Q: How does a small helical binder cover an oily patch of protein surface while also accommodating the charged side chains along its rim? That is the problem at this site on a DUF1259 domain-containing protein.

The target sequence is: MPKLADIIGGMVITSSPICVVQRLRNIPASILGRRNRSPLALPFTLSFEDNKGGRTLNLGETVILQKEINPFMSALRKRELIVTAVHNHWLFDEPRLMYMHWENVGDPFDFAQKRLDAAREAGLFKHR

The starting minibinder, 64 residues long, is: DEEVEDVIIALLAYRMNKGPLTEESAYRTTSRVFRRNGVHRYSDREKRKLAKEVVEALRAEAQQ

Predicted structure:
């Protein structure tokens, strides 16, 4: 069973002056025929920076499957989060891995909760 | 545990916004996250223990 400190060390990329926190999605995917588990391929990442009066610049990125894009986009937009990019990274993946970015300026706690609610509504972290 | 990871993210967001966590602010934030997410299976004692452990781990991370 992983220790809490190991979980935190795996999630926190940097904490100051910019906070970057990452989870990996458990998508069974391959690139060039090799099973990939890399944070370059399977990230669900948030960053918070430039705190001015309790409002930070907040950025989100996730790997996402094609069928998940519209549900997640709708859930993010329902919560007034700005969807700013949808694209692929890899040419030779299976399944096709897409990447979606969203952003706002606001309370970072609120941003983190809204993205979590949106991800749950769209089913991004269901166990299989 | 997905629920624990959500608490960790919320505590990092809190720290970014409000400054260093205390055991009490971490407990209150943990409770808020669980309540908003509909997670009711943890007792107050368990939430306080989790919050304390996360704060200690985050402090150790920051000192590196």
């Amino acid at each position: 069973m992983p220790k809490l400190a190991d979980i935190i060390g795996g999630m926190v990329i940097t904490s100051s002056p910019i906070c970057v926190v990452q989870r990996l999605r458990n998508i069974p995917a391959s690139i060039l025929g090799r099973r990939n588990r890399s944070p370059l391929a399977l990230p669900f990442t948030l960053s918070f920076e430039d705190n001015k009066g309790g409002r930070t610049l907040n950025l989100g990125e996730t790997v996402i499957l094609q069928k998940e894009i519209n549900p997640f986009m709708s859930a993010l937009r329902k919560r007034e989060l700005i969807v700013t990019a949808v694209h692929n990274h890899w040419l030779f993946d299976e399944p096709r891995l897409m990447y979606m970015h969203w952003e706002n300026v606001g309370d970072p706690f609120d941003f983190a909760q809204k993205r979590l609610d949106a991800a749950r509504e769209a089913g991004l972290f269901k166990h299989r | 545990d997905e629920e624990v990871e959500d608490v960790i993210i919320a505590l990092l967001a809190y720290r970014m916004n409000k400054g260093p966590l205390t055991e009490e602010s971490a407990y209150r934030t943990t409770s808020r996250v669980f309540r908003r997410n509909g997670v009711h299976r943890y007792s107050d004692r368990e939430k306080r223990k989790l919050a304390k452990e996360v704060v200690e781990a985050l402090r150790a991370e920051a000192q590196q």

A: The binder lays its first helix across the target's strands, while its second and third helices meet the flanking target helices. All structures and binding outcomes described here come from computation, not from experiment.

Q: What does D6E, in the first helix, do?

A: It is predicted to stabilize the complex greatly, and it becomes the running best. Asp6 forms salt bridges with target Arg23 and Arg120, whereas Glu6 pairs with Arg23 and Arg115, still resting against target Leu116. The extra methylene probably carries the same charge to a better spot. Binder Met16 also gains target Ile18 and Cys19 while leaving Glu49.

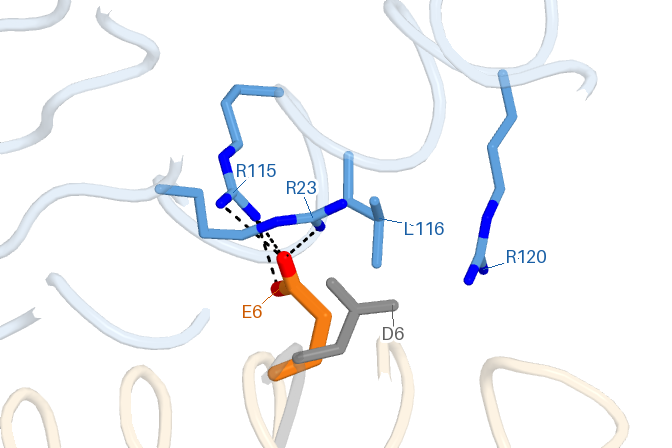
D6E is shown with target Arg23, Arg115, Leu116 and Arg120, the old side chain in gray, the new in orange and the target's residues in blue. Throughout, dashed lines are the polar contacts of just the one model drawn; the text counts only contacts that most of the models share.

Q: And L12D, further along that helix?

A: This mutant ranks far lower. Leu12 lies against target Cys19 and Val21, but with aspartate the binder cannot be placed reliably. Burying a charge on that nonpolar surface is the likely cost.

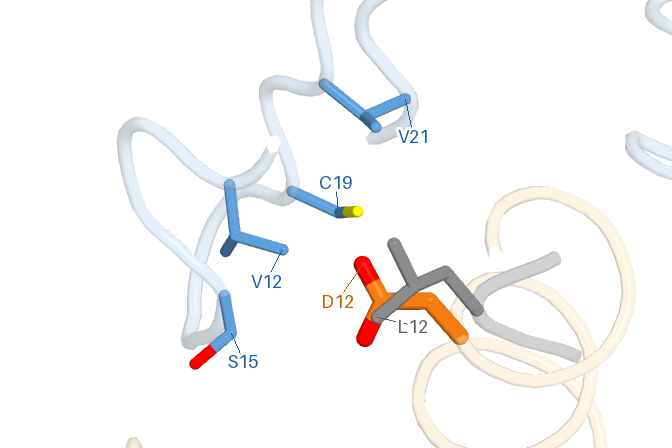
L12D is laid onto the earlier pose, near target Val12, Ser15, Cys19 and Val21.

Q: How does N17S fare?

A: The modelled interaction gets stronger, so this change joins D6E in the running best. Near the end of the first helix, Ser17 still touches target Gly54 and Pro108, though the backbone hydrogen bond to target Asn51 is absent here. A smaller side chain may fit more easily, but the contacts alone do not explain the gain.

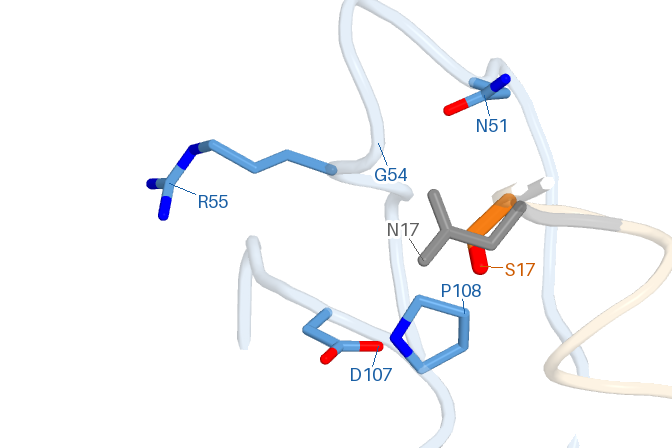
N17S appears beside target Asn51, Gly54 and Pro108.

Q: What about an aromatic ring, with L12F?

A: It is expected to be a weaker binder. Phe12 keeps target Cys19 and Val21 and adds Val12 and Ser15, but binder Leu58 and Glu61 lose target Ile8. The bulkier ring may disturb how the third helix sits.

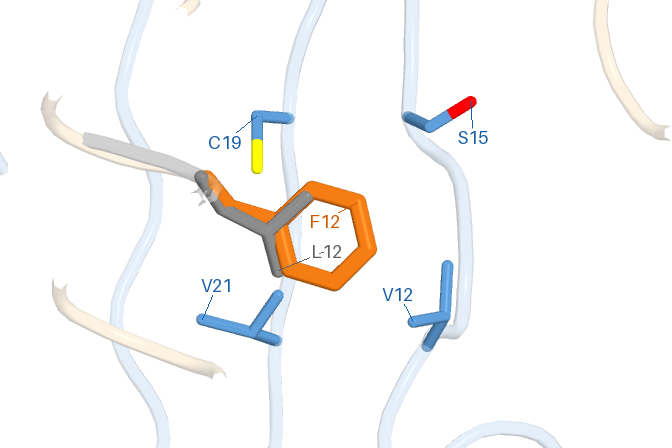
L12F is drawn among target Val12, Ser15, Cys19 and Val21.

Q: What happens with K18Q+V54L?

A: The pair ranks higher, and both changes enter the running best. Gln18 grazes target Gly54, where Lys18 has no lasting contact. In the third helix, Leu54 meets target Leu4 as valine does, perhaps more snugly. Binder Met16 gives up its backbone hydrogen bond to target Asn51. Neither change can be credited separately.

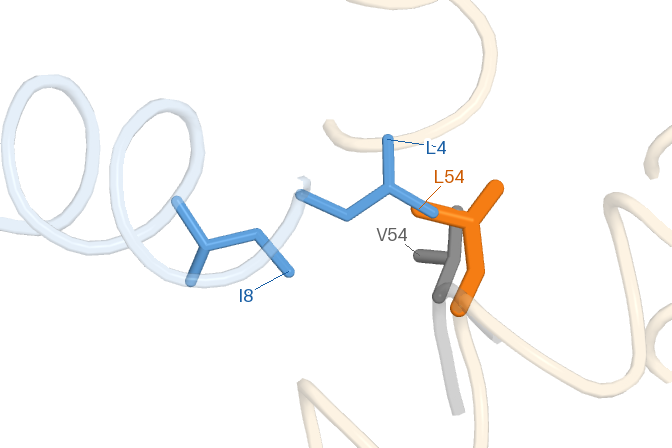
V54L is shown with target Leu4 and Ile8.

Q: What does reversing a charge with E6K do?

A: The modelled interaction gets much weaker. The salt bridges from Glu6 to target Arg23 and Arg115 disappear, and the binder sits differently, with Lys6 against target Ile8 and Met11. Repulsion between lysine and the arginines is a plausible cause.

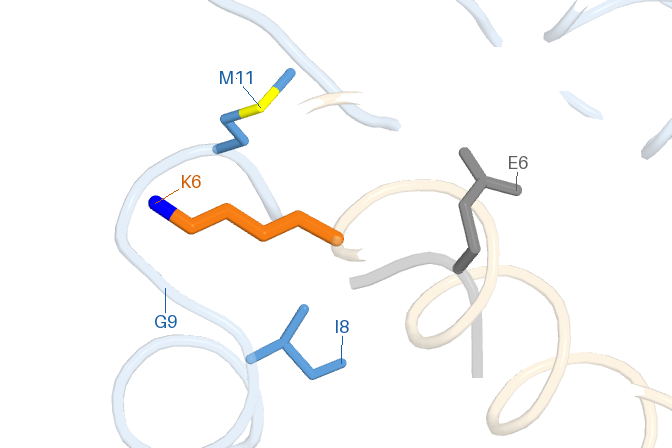
E6K is seen near target Ile8, Gly9 and Met11, with the old binder laid onto the new pose.

Q: In the second helix, how does R36L compare?

A: It ranks lower than the running best. Arg36 touches target Gln113 and pairs with Asp117, while Leu36 contacts target Phe109 in a shifted pose. Binder Glu2 and Glu5 also lose contacts with target Arg23. The new hydrophobic contact apparently cannot repay these losses.

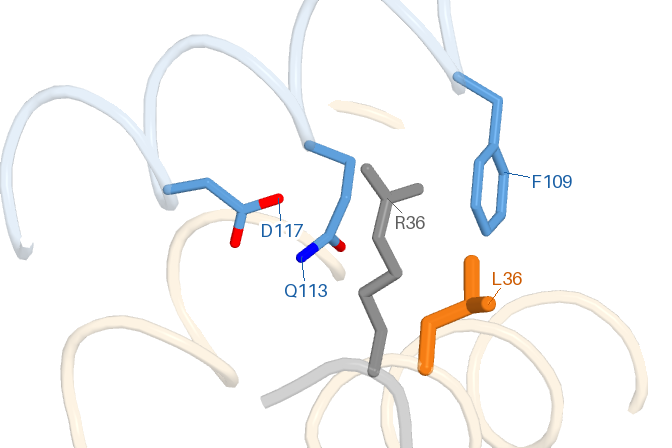
R36L appears with target Phe109, Gln113 and Asp117.

Q: And E2A, near the binder's amino terminus?

A: Predicted binding is essentially unchanged, and the running best keeps Glu2. Its salt bridge to target Arg23 gives way to a glancing touch from alanine. That bridge may be dispensable because binder Glu5 and Glu6 already engage the same arginine.

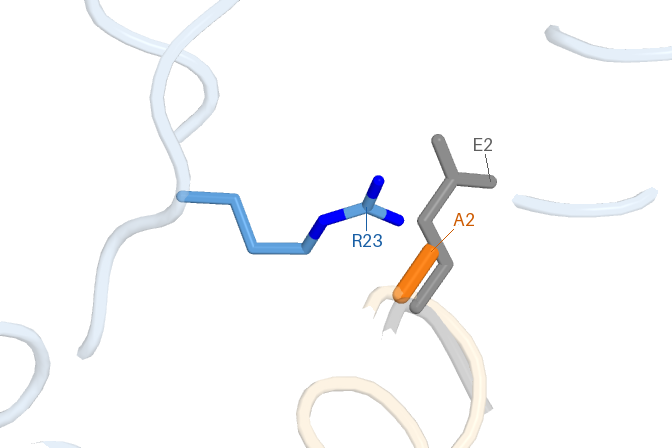
E2A is drawn beside target Arg23.

Q: What comes of I8M in the first helix?

A: It is predicted to destabilize the complex. Binder Ile8 sits against target Ile8 and Met11. Methionine reaches target Val12 and Val21 as well, but binder Glu5 stops packing against target Arg23. Holding a flexible chain still may cost more than its added reach returns.

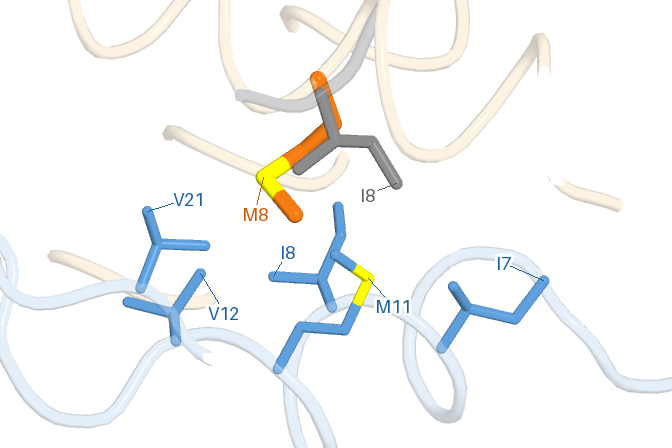
I8M is shown among target Ile8, Met11, Val12 and Val21.

Q: How about M16T+L58G?

A: This mutant is expected to be a far weaker binder, and it has no dependable placement. In the running best, Met16 covers target Ile18, Cys19 and Phe48, and Leu58 covers target Ile8. Both changes remove hydrophobic surface and bring in residues less suited to helices, so either could be responsible.

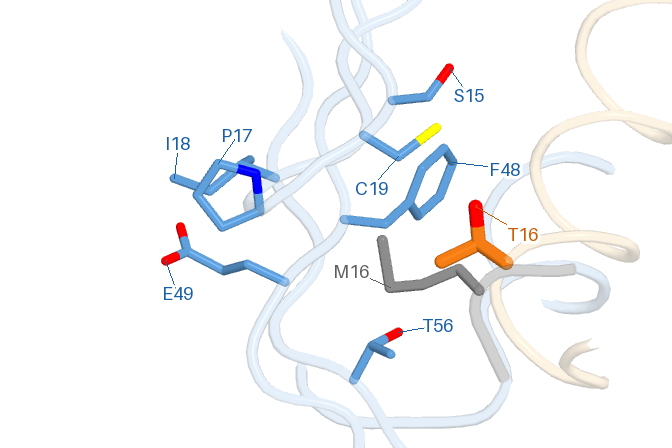
M16T appears near target Ile18, Cys19 and Phe48.

Q: Where does L12Y+L54V rank?

A: Much lower. Tyr12 keeps target Cys19 but trades Val21 for Val12 and Ser15, and Val54 only skims target Leu4 and Ile8. As with Phe12, binder Leu58 and Glu61 leave target Ile8. That suggests a similar difficulty with the ring, although the shorter residue at 54 may contribute.

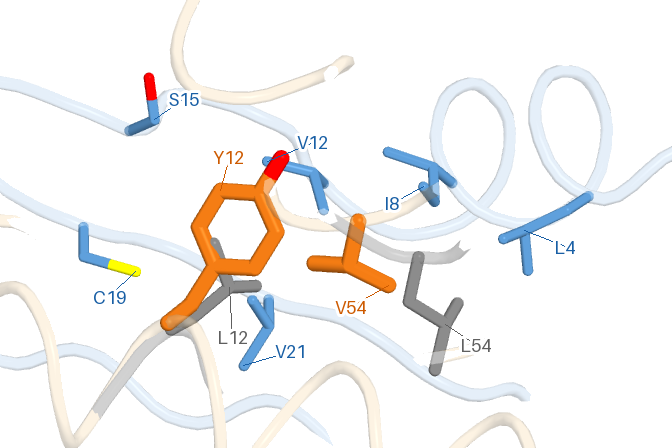
L12Y+L54V is drawn with target Leu4, Ile8, Val12, Ser15, Cys19 and Val21.

Q: What is the result of L12I+R32V?

A: A large destabilization of the complex is predicted. The pose shifts, Ile12 fails to hold target Cys19 and Val21, and Val32 lacks the arginine's contact with target Phe109. Both new side chains branch close to the backbone, which may suit these helical positions poorly, but their effects cannot be separated.

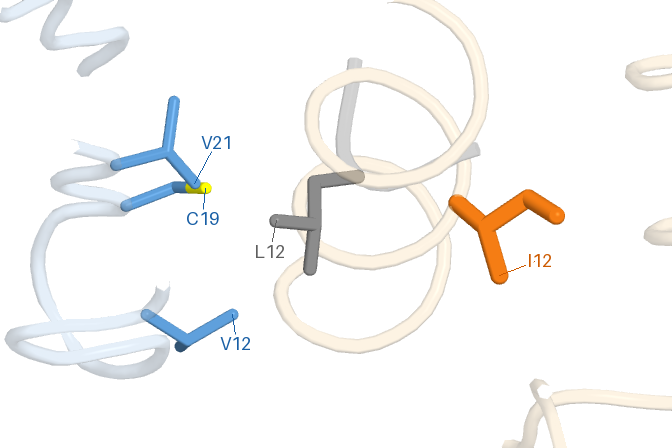
L12I is shown with target Val12, Cys19 and Val21.

Q: Does M16Y alter anything?

A: The modelled interaction gets weaker. Tyr16 keeps target Cys19 and Phe48, exchanges Ile18 for Glu49, Asn51 and Thr56, and hydrogen-bonds to the backbone of target Asp50. Further back, binder Glu2, Glu5 and Ile9 lose contacts with target Arg23, so fitting the ring may loosen the helix's other end.

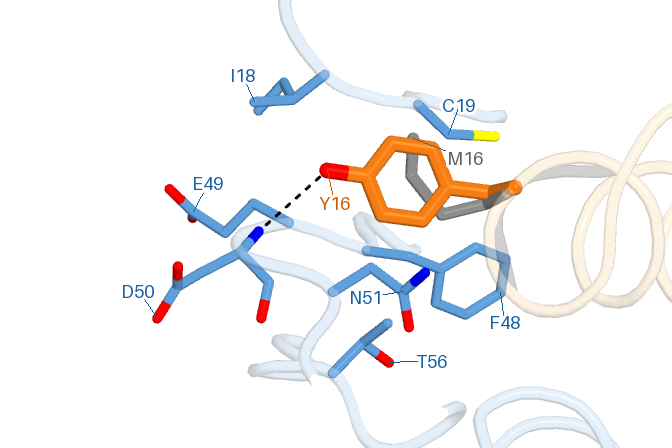
M16Y sits among target Ile18, Cys19, Phe48, Asp50 and Asn51.

Q: And the combination I9R+M16A?

A: It ranks far lower, with no trustworthy pose. Ile9 normally nestles against target Met11, Val21 and Arg23, so arginine would bring positive charge into a largely oily spot beside another arginine. Ala16 also removes most of a packing side chain, and the loss may reflect both changes.

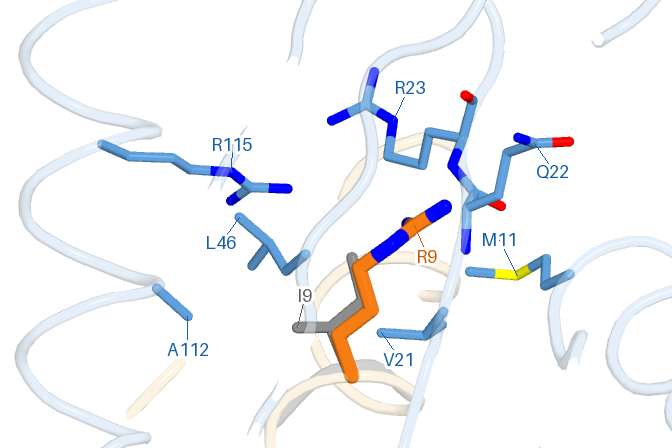
I9R is laid onto the earlier pose, near target Met11, Val21, Arg23 and Arg115.

Q: What about S25N+K49R, in the second and third helices?

A: The mutant is expected to be a much weaker binder, and it adopts a different pose. Neither position touches the target consistently, before or after, so the contacts offer no explanation.

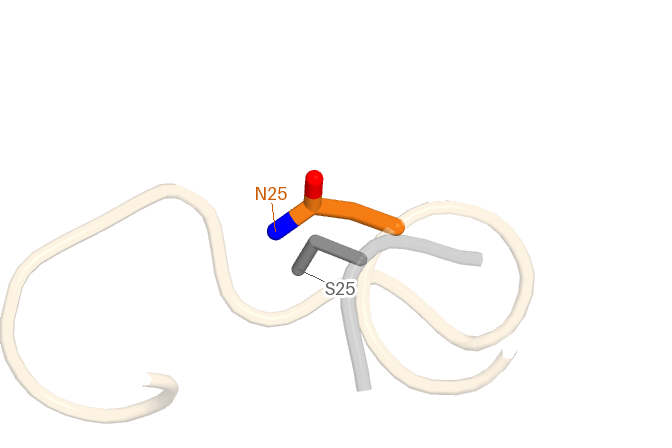
S25N is shown with the old binder laid onto the new pose and no target residue close enough to draw.

Q: How does L54F turn out?

A: It is predicted to destabilize the complex severely. Leu54 rests on target Leu4, but Phe54 meets target Ile7 instead. The binder shifts, and its Glu5 loses packing with target Met11 and Arg23. The ring is probably too large for the original arrangement.

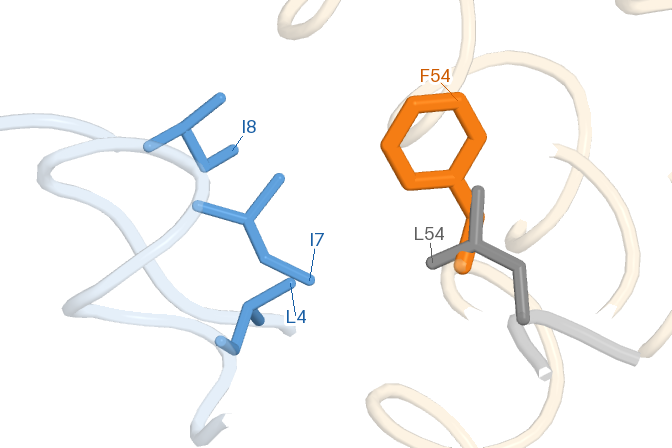
L54F appears beside target Leu4, Ile7 and Ile8.

Q: What does M16A do by itself?

A: It ranks lower. Ala16 retains target Phe48 but no longer reaches Ile18 or Cys19, and several binder contacts with target Arg23 fall away. Methionine's length seems useful here. The drop is smaller than for I9R+M16A, which suggests that Arg9 does harm of its own.

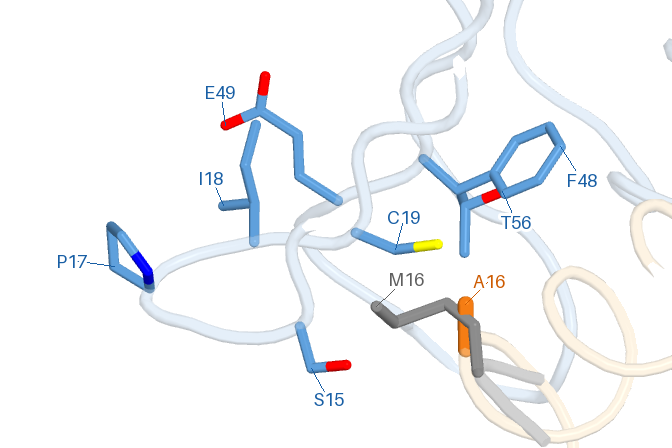
M16A is drawn near target Ile18, Cys19 and Phe48.

Q: And E6D, which restores the starting residue?

A: The modelled interaction becomes far weaker. Asp6 keeps target Arg23 and Leu116 but loses the salt bridge to Arg115. This mirrors D6E and supports the idea that reach matters here as well as charge.

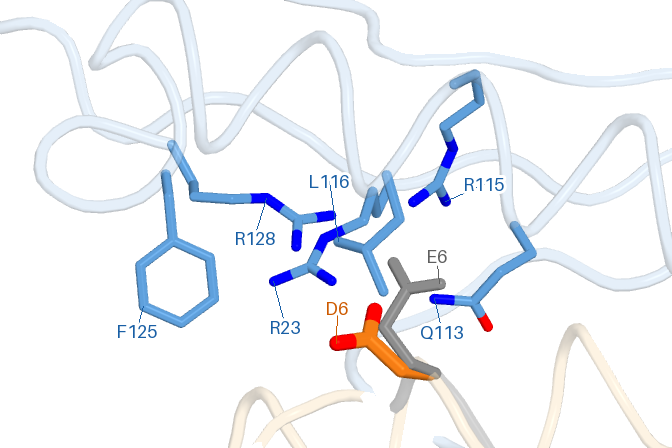
E6D is shown with target Arg23, Arg115 and Leu116.

Q: What follows from S17Q?

A: A much weaker binder is expected. Ser17 in the running best touches target Gly54 and Pro108 and makes a backbone hydrogen bond to Asn51. Gln17 instead bonds to the backbone of target Ser15 as the pose shifts. Since asparagine also ranks below serine, space here is probably tight.

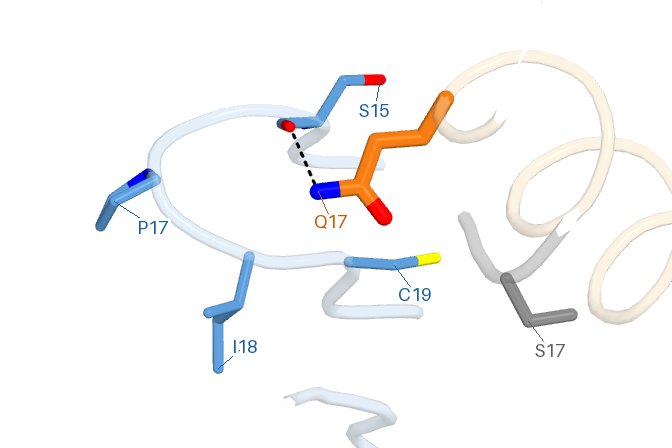
S17Q is seen near target Ser15, Pro17, Ile18 and Cys19, with the old binder laid onto the new pose.

Q: Which design ranks highest overall?

A: The one carrying D6E+N17S+K18Q+V54L. It ranks far above the start, and its interface is predicted with confidence.

Its sequence is: DEEVEEVIIALLAYRMSQGPLTEESAYRTTSRVFRRNGVHRYSDREKRKLAKELVEALRAEAQQ

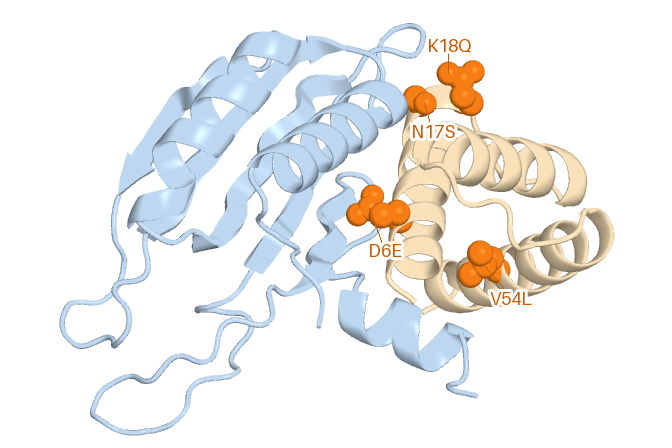
The whole final complex shows the target in pale blue and the binder in pale orange, with side chains that differ from the start as orange spheres.

Q: So what does this target want from a binder?

A: The predictions favor a first helix with a nonaromatic, hydrophobic face. Binder Ile8, Ile9, Leu12 and Met16 cover the patch around target Met11, Cys19, Val21 and Phe48. Position 6 does best with glutamate, long enough to reach target Arg23 and Arg115, and position 17 with a small serine. The charge at binder position 2 appears optional.

On the flanks, they favor binder Arg36 near target Asp117, the second helix against target Phe109, and binder leucines 54 and 58 against target Leu4 and Ile8, though the case for those leucines rests partly on paired changes.

They disfavor a shorter or positive side chain at binder position 6, methionine at 8, charge at 9 or 12, a short residue at 16, a long one at 17, and aromatic rings at 12, 16 or 54. Larger side chains often touch more of this target yet rank lower, apparently because they unsettle contacts elsewhere.